The target is a YolD-like family protein from Staphylococcus cohnii.

Target sequence: MERPILSEDQLNELNDTLVYKMFHDPSLTVSYYKDGYIENVEGIIHKVGDLEECLYIHVEDELRKISLMDIVDIK

Starting antibody Fv, numbered sequentially along each chain: VH: EVKLEESGGGLVQPGGSMKLSCAASGFKHKNIEIDWVRQSPEKGLEWVAEILITEDDSAIHYAESVKGRFTVSRDDSKSSVYLQMNSLRAEDTGIYYCSGQGFKYWGQGTLVTVSA VL: QVVLTQSPGIMSASPGEKVTITCSASSSTAFLYWFQQKPGTSPKLWIYSTSKLASGVPARFRGSGSGTSYSLTISRMEAEDAATYYCQQGFFSIPTFGGGTKLEIK

Backbone model:
Amino acid sequence: MERPILSEDQLNELNDTLVYKMFHDPSLTVSYYKDGYIENVEGIIHKVGDLEECLYIHVEDELRKISLMDIVDIK
Amino acid sequence: EVKLEESGGGLVQPGGSMKLSCAASGFKHKNIEIDWVRQSPEKGLEWVAEILITEDDSAIHYAESVKGRFTVSRDDSKSSVYLQMNSLRAEDTGIYYCSGQGFKYWGQGTLVTVSA
Amino acid sequence: QVVLTQSPGIMSASPGEKVTITCSASSSTAFLYWFQQKPGTSPKLWIYSTSKLASGVPARFRGSGSGTSYSLTISRMEAEDAATYYCQQGFFSIPTFGGGTKLEIK
Repeated sequence: MERPILSEDQLNELNDTLVYKMFHDPSLTVSYYKDGYIENVEGIIHKVGDLEECLYIHVEDELRKISLMDIVDIK
Repeated sequence: EVKLEESGGGLVQPGGSMKLSCAASGFKHKNIEIDWVRQSPEKGLEWVAEILITEDDSAIHYAESVKGRFTVSRDDSKSSVYLQMNSLRAEDTGIYYCSGQGFKYWGQGTLVTVSA
Repeated sequence: QVVLTQSPGIMSASPGEKVTITCSASSSTAFLYWFQQKPGTSPKLWIYSTSKLASGVPARFRGSGSGTSYSLTISRMEAEDAATYYCQQGFFSIPTFGGGTKLEIK
């Protein structure tokens, strides 16, 4: 499939959800576009990269780096 | 199962150099986050550096107190992370730990003493 | 950087007593972590994300707080709880640790 295009309202909602998680509950499920598919990953936020515009999360004992541009949902 | 083991500490004169190793075993994936943390009576626990290892890339960050003097590197074939310490000062004295995955795992520490 | 101030620096408690250790941050932080360290050993993750107990930590431990004020509470002190406890933050800034609270058994 092609990369989903999110509306401005959807992008604002994702940003609000991420900020909420960073302050209140670092555990999350991220849905993101990868190689033509939407993948879901459950983990704990490690950090948002400085100016890299990426999210680092701990998925058990693996470190995952996800571009913010690839994120379609956060729960 | 996950084990971190530091080595390479010892006595060194001010201005000298030393290289510490952190052997990481038991991780199911090569993509991991490792920190160097040191401990001394004067400053307690002090974060020194982190390395964020992902697919073909790594990001490295340093505490201001060591920036320009310390360098983190890795050797994937040995599952190891290194801390090269140059221009050492007395205030660098302490037990150096490697710690992984948001400080979930800790090695036993290796003592670095900087003294004339 | 965020300075974490722990109180008290040293305290003693008898078995069965309630123990409260505090950690005050110089500016608001998102989450606070607690580590237990016994002499001759490395720190162990004890409480993460302010209030969640690490694996194997007894249920008598509790973490709480928000903003700049956090605490670790032991509902009933046990001899094995004697150790030094450190708080730590680092979600939005470089990691920093508190100076530690040495908890002794009477």

All structures and binding effects here are computed predictions, and experiments might show something different.

Provided light-chain S28→R + A30→E + F31→I are present, the predicted hold on the target tightens. R28 gains a contact with target F23, which E30 touches as alanine did. I31 keeps target F23, H24 and P26 but gives up M22 and D25. The substitutions cannot be credited separately, and all three enter the parent sequence, the best design so far, on which each new variant is built.

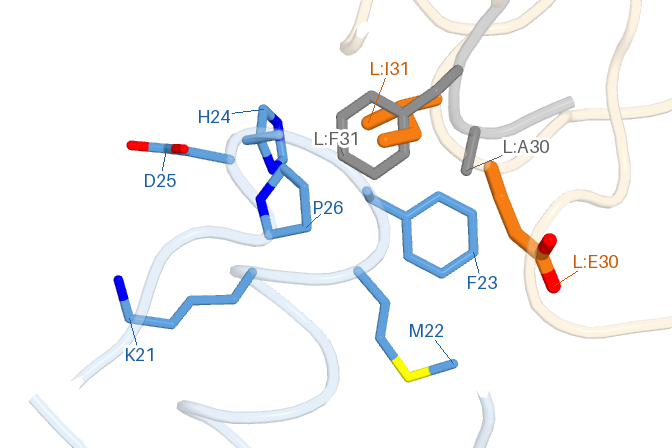
Light-chain F31→I and A30→E near target M22 to P26, with old side chains gray, new ones orange and target residues blue. In every panel, a dashed line is a polar contact in that particular model; a bond that most other predictions lack is treated as absent in the text.

The heavy-chain N31→V + light-chain T29→D + I31→F variant is expected to bind far worse than the parent sequence. In the parent, heavy-chain N31 shares a backbone hydrogen bond with target L63, while light-chain T29 and I31 lie by target F23. The variant cannot be placed reliably on the target, so the cause is unclear.

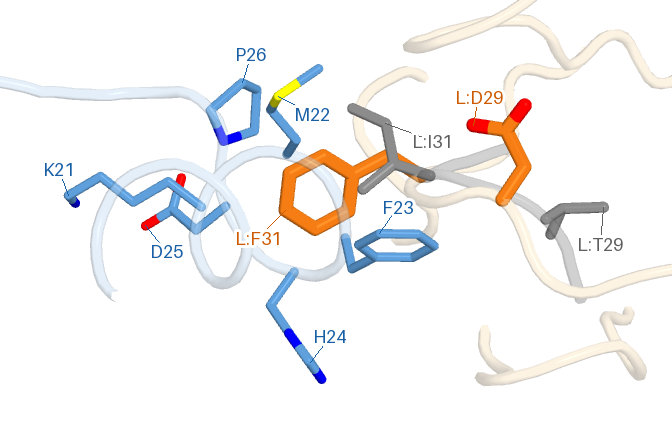
Light-chain I31→F and T29→D, laid onto the parent pose near target M22 to P26.

Modelled binding of heavy-chain L52→M + light-chain E30→Q + F91→L falls far below that of the parent sequence. Beforehand, L52 rests against target K47, Y56 and L63, E30 meets target F23, and F91 grazes target I45 and H46. No dependable complex emerges to show which change matters.

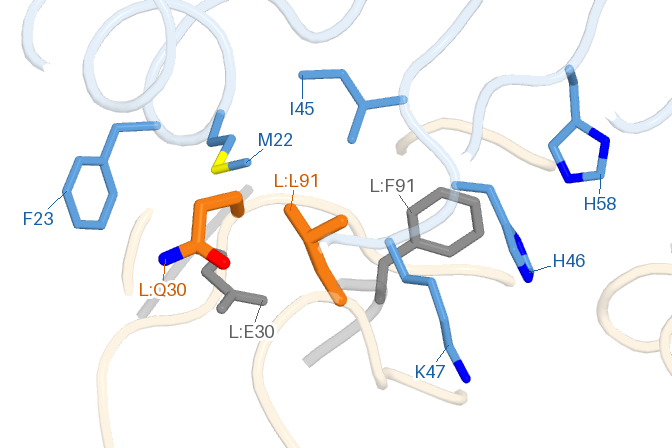
Light-chain F91→L and E30→Q near target M22, F23, I45 and H46.

Introduced alone, heavy-chain E50→T severely impairs predicted binding. This CDR-H2 glutamate forms a hydrogen bond with target H46 and a salt bridge with target K47. The variant's pose is uncertain, but a short, neutral threonine probably cannot replace those interactions.

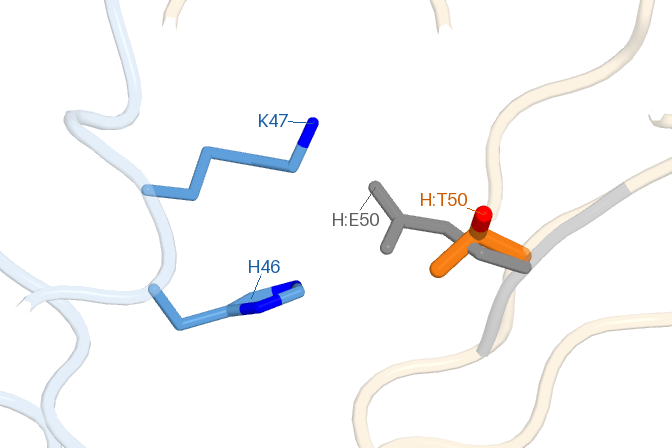
Heavy-chain E50→T, laid onto the parent pose beside target H46 and K47.

Following light-chain F91→S, computed binding is enhanced. The CDR-L3 phenylalanine only skims target I45 and H46, and serine stays marginally in touch with H46. Shedding a large, underused hydrophobic ring may help, although no new contact explains the gain. S91 joins the parent sequence.

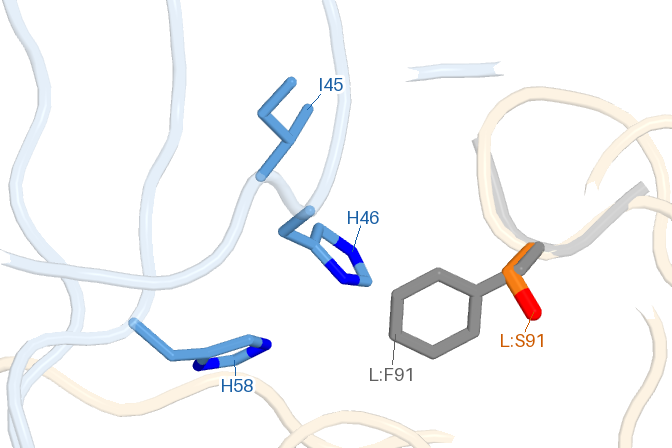
Light-chain F91→S near target I45, H46 and H58.

Relative to the parent sequence, light-chain T29→I + E30→A + G90→S greatly weakens the predicted association. I29 stays peripheral and S90 makes no lasting contact, but position 30 moves from the edge of target M22 and F23 onto H24 and P26. Heavy-chain E33 leaves target H46 and L63 and replaces heavy-chain Q101 as the hydrogen-bond partner of target H58, suggesting an unfavorable shift of the whole interface.

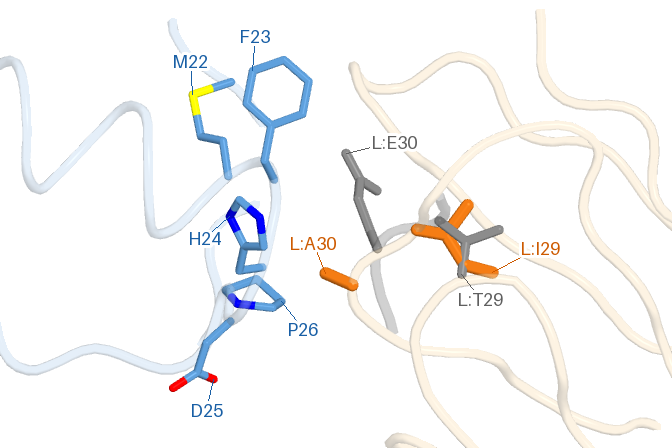
Light-chain E30→A and T29→I near target M22 to P26, with the old binder laid onto the new pose.

With heavy-chain I32→V present, the modelled hold stays about the same. Both side chains merely brush target D61 and L63, so losing a methyl group probably costs little. The parent sequence keeps I32.

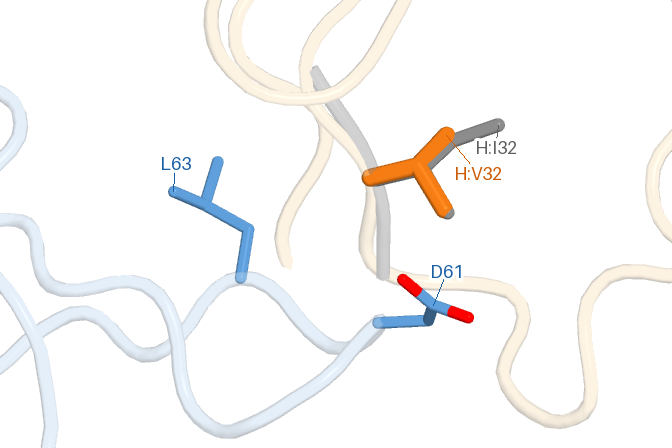
Heavy-chain I32→V near target D61 and L63.

The heavy-chain E33→T + T54→N + light-chain F92→L variant is predicted to bind far worse. In the parent, E33 lies against target H46 and L63, T54 against target Y56, L63 and K65, and F92 against target M22, P26, I45 and H46. Altering three well-seated side chains may spoil the fit, but the new arrangement is too uncertain to interpret.

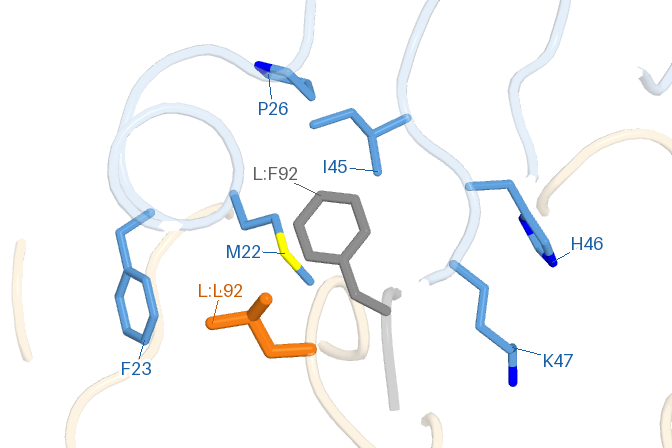
Light-chain F92→L, laid onto the parent pose near target M22, P26, I45 and H46.

In computed binding, heavy-chain F27→L + E33→D + E50→G underperforms the parent sequence by a wide margin. F27 is only in glancing contact with target D61, while aspartate shortens the side chain facing target H46 and L63. Glycine removes the carboxylate that engages target H46 and K47, which may be enough given the E50→T result. No trustworthy pose is available to check this.

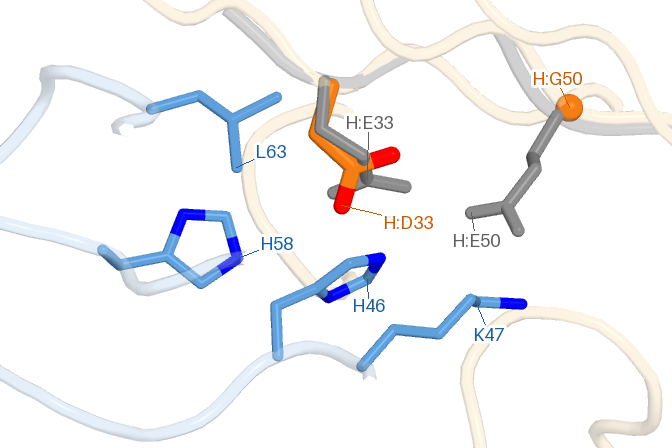
Heavy-chain E33→D and E50→G, laid onto the parent pose near target H46, K47, H58 and L63.

When introduced into this binder, light-chain Y33→N improves predicted binding. Neither residue consistently touches the target, so the effect may be indirect, perhaps through the shape of CDR-L1. Light-chain E30 now settles against target M22 and F23, while light-chain F92 loses target H46 and heavy-chain Q101 loses its hydrogen bond to the target D61 backbone. N33 is carried forward.

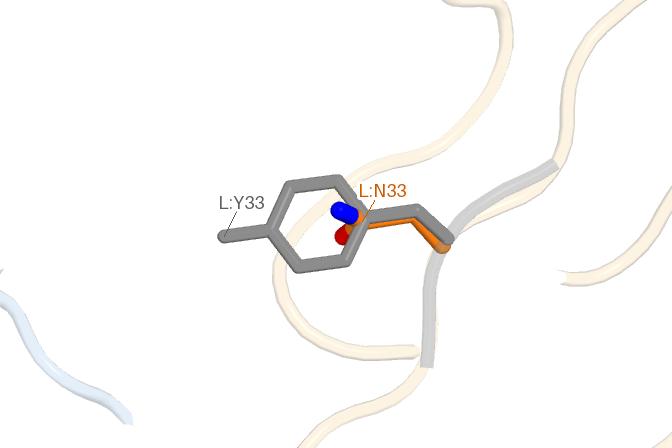
Light-chain Y33→N, with no target residue close enough to be drawn.

Following light-chain I31→N, expected binding is sharply reduced. In the current parent, I31 forms a backbone hydrogen bond with target M22 and nestles against target H24 and P26. Asparagine retains only faint contact with M22 and P26. A nonpolar side chain probably suits the proline ring and keeps the loop's backbone in position.

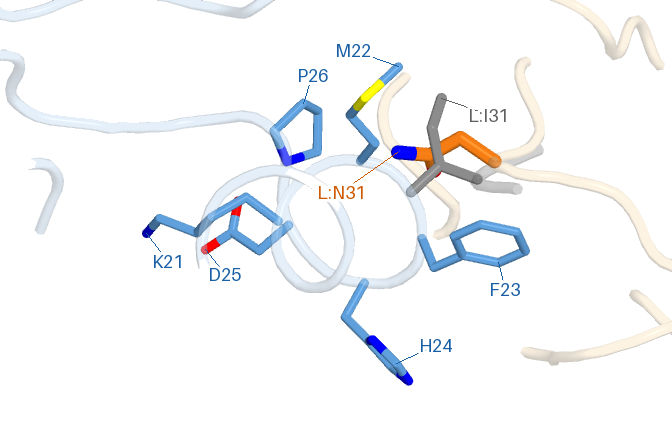
Light-chain I31→N near target M22, H24 and P26.

Relative to the parent sequence, heavy-chain Q101→G + light-chain E30→A + I31→G weakens the modelled association greatly. G101 loses the hydrogen bond to target H58, A30 keeps target M22 but not F23, and G31 disengages. New hydrogen bonds from heavy-chain E33 to target H46 and H58, and from light-chain R28 to target H24, apparently cannot make up for the trimmed side chains.

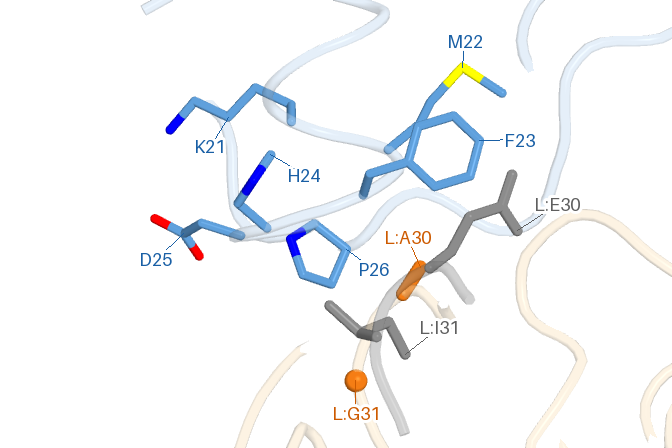
Light-chain I31→G and E30→A near target M22 to P26.

With heavy-chain I32→Y + L52→I + D57→S present, the predicted hold becomes much looser. Y32 stays at the margin, I52 keeps target Y56 but loses L63, and S57 gives up the salt bridge to target K65. Both the lost charge pair and the poorer nonpolar fit are plausible causes, though neither is isolated.

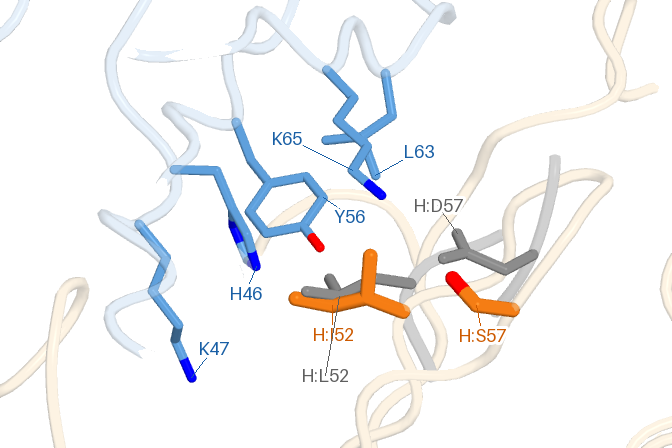
Heavy-chain L52→I and D57→S near target Y56, L63 and K65.

The heavy-chain F27→V + E50→S + Q101→E variant is expected to bind far worse. In the parent, F27 leans on target D61, E50 engages target H46 and K47, and Q101 hydrogen-bonds to target H58. The variant has no well-defined placement. Losing E50 is again a likely cause, and an added acid near target D61 may contribute.

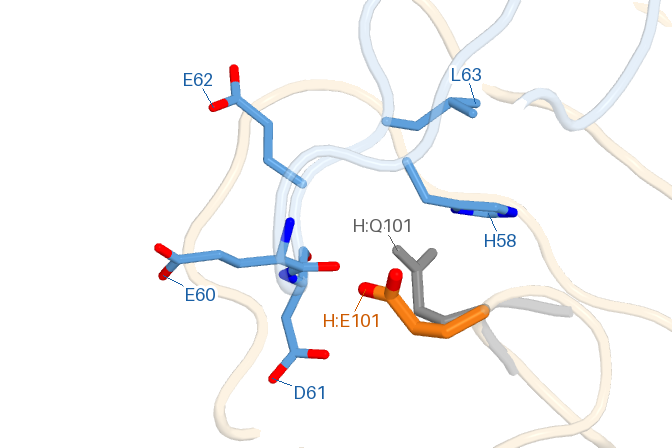
Heavy-chain Q101→E, laid onto the parent pose near target H58, E60, D61 and E62.

Heavy-chain N31→D underperforms the parent sequence in predicted binding. The backbone hydrogen bond with target L63 survives, but the new carboxylate sits close to target E62. Since the two side chains are similar in shape, repulsion between like charges is the probable explanation.

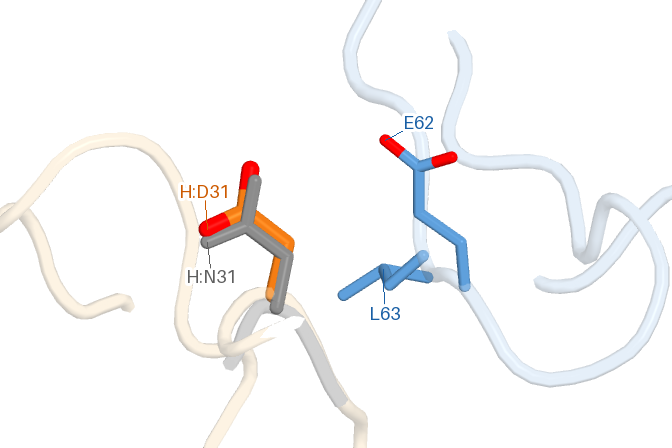
Heavy-chain N31→D beside target E62 and L63.

Introduced into CDR-H3, heavy-chain F103→Y has essentially no effect on computed binding. Neither ring makes lasting contact with the target, so the added hydroxyl seems to find no partner there. F103 is retained.

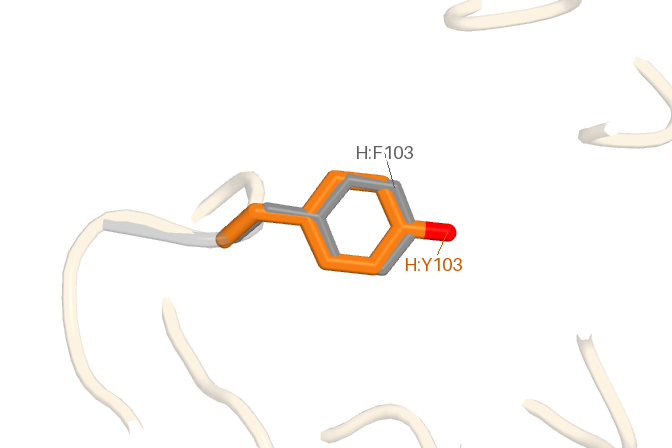
Heavy-chain F103→Y, with no target residue near enough to be shown.

Following heavy-chain I32→L, predicted binding is about unaltered. Leucine, like isoleucine and valine, only just reaches target D61 and L63. Heavy-chain F27 loses its contact with target D61 at no evident cost, and the parent sequence stands.

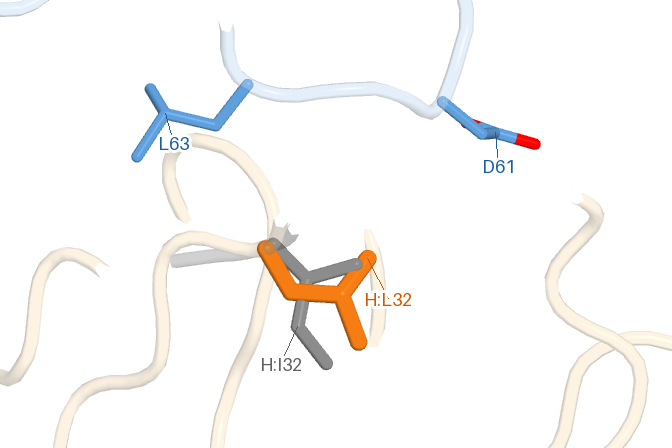
Heavy-chain I32→L near target D61 and L63.

The best design overall keeps the starting heavy chain and carries light-chain S28→R + A30→E + F31→I + Y33→N + F91→S. It is predicted to bind far better than the starting Fv, and its interface is modelled with confidence.

Final sequence: VH: EVKLEESGGGLVQPGGSMKLSCAASGFKHKNIEIDWVRQSPEKGLEWVAEILITEDDSAIHYAESVKGRFTVSRDDSKSSVYLQMNSLRAEDTGIYYCSGQGFKYWGQGTLVTVSA VL: QVVLTQSPGIMSASPGEKVTITCSASSRTEILNWFQQKPGTSPKLWIYSTSKLASGVPARFRGSGSGTSYSLTISRMEAEDAATYYCQQGSFSIPTFGGGTKLEIK

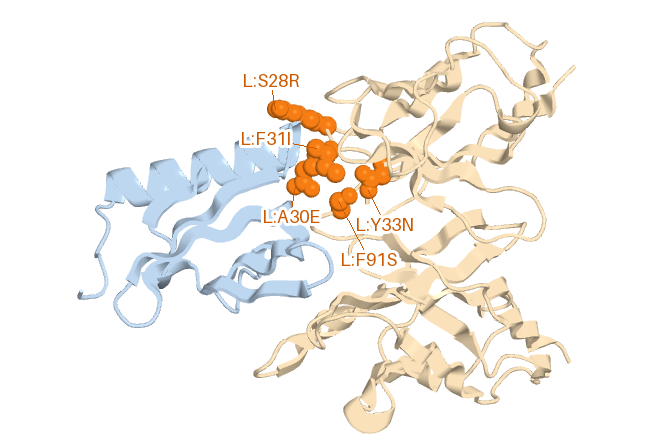
The whole final complex, with the target pale blue, the binder pale orange and side chains that differ from the start as orange spheres.

The predictions favor a heavy chain that complements the charged and polar residues on and around the target's strands. The clearest case is glutamate at heavy-chain 50, facing target H46 and K47. Heavy-chain D57 pairs with target K65, Q101 with target H58, and K104 and Y105 with target D61, while heavy-chain E33, L52 and T54 surround target L63. These roles rest on modelled contacts or combined substitutions and are less certain.

On the light chain, the predictions favor nonpolar contact with the target's M22 to P26 patch, especially from isoleucine at 31, accompanied by R28, E30 and F92, with K52 opposite target D25. At light-chain 33 and 91, which contribute little direct contact, asparagine and serine respectively do better than the original aromatics. Heavy-chain 32 and 103 tolerate conservative swaps. The changes to avoid are removing the acid at heavy-chain 50, placing an acid at heavy-chain 31 beside target E62, and making light-chain 31 polar or, probably, very small.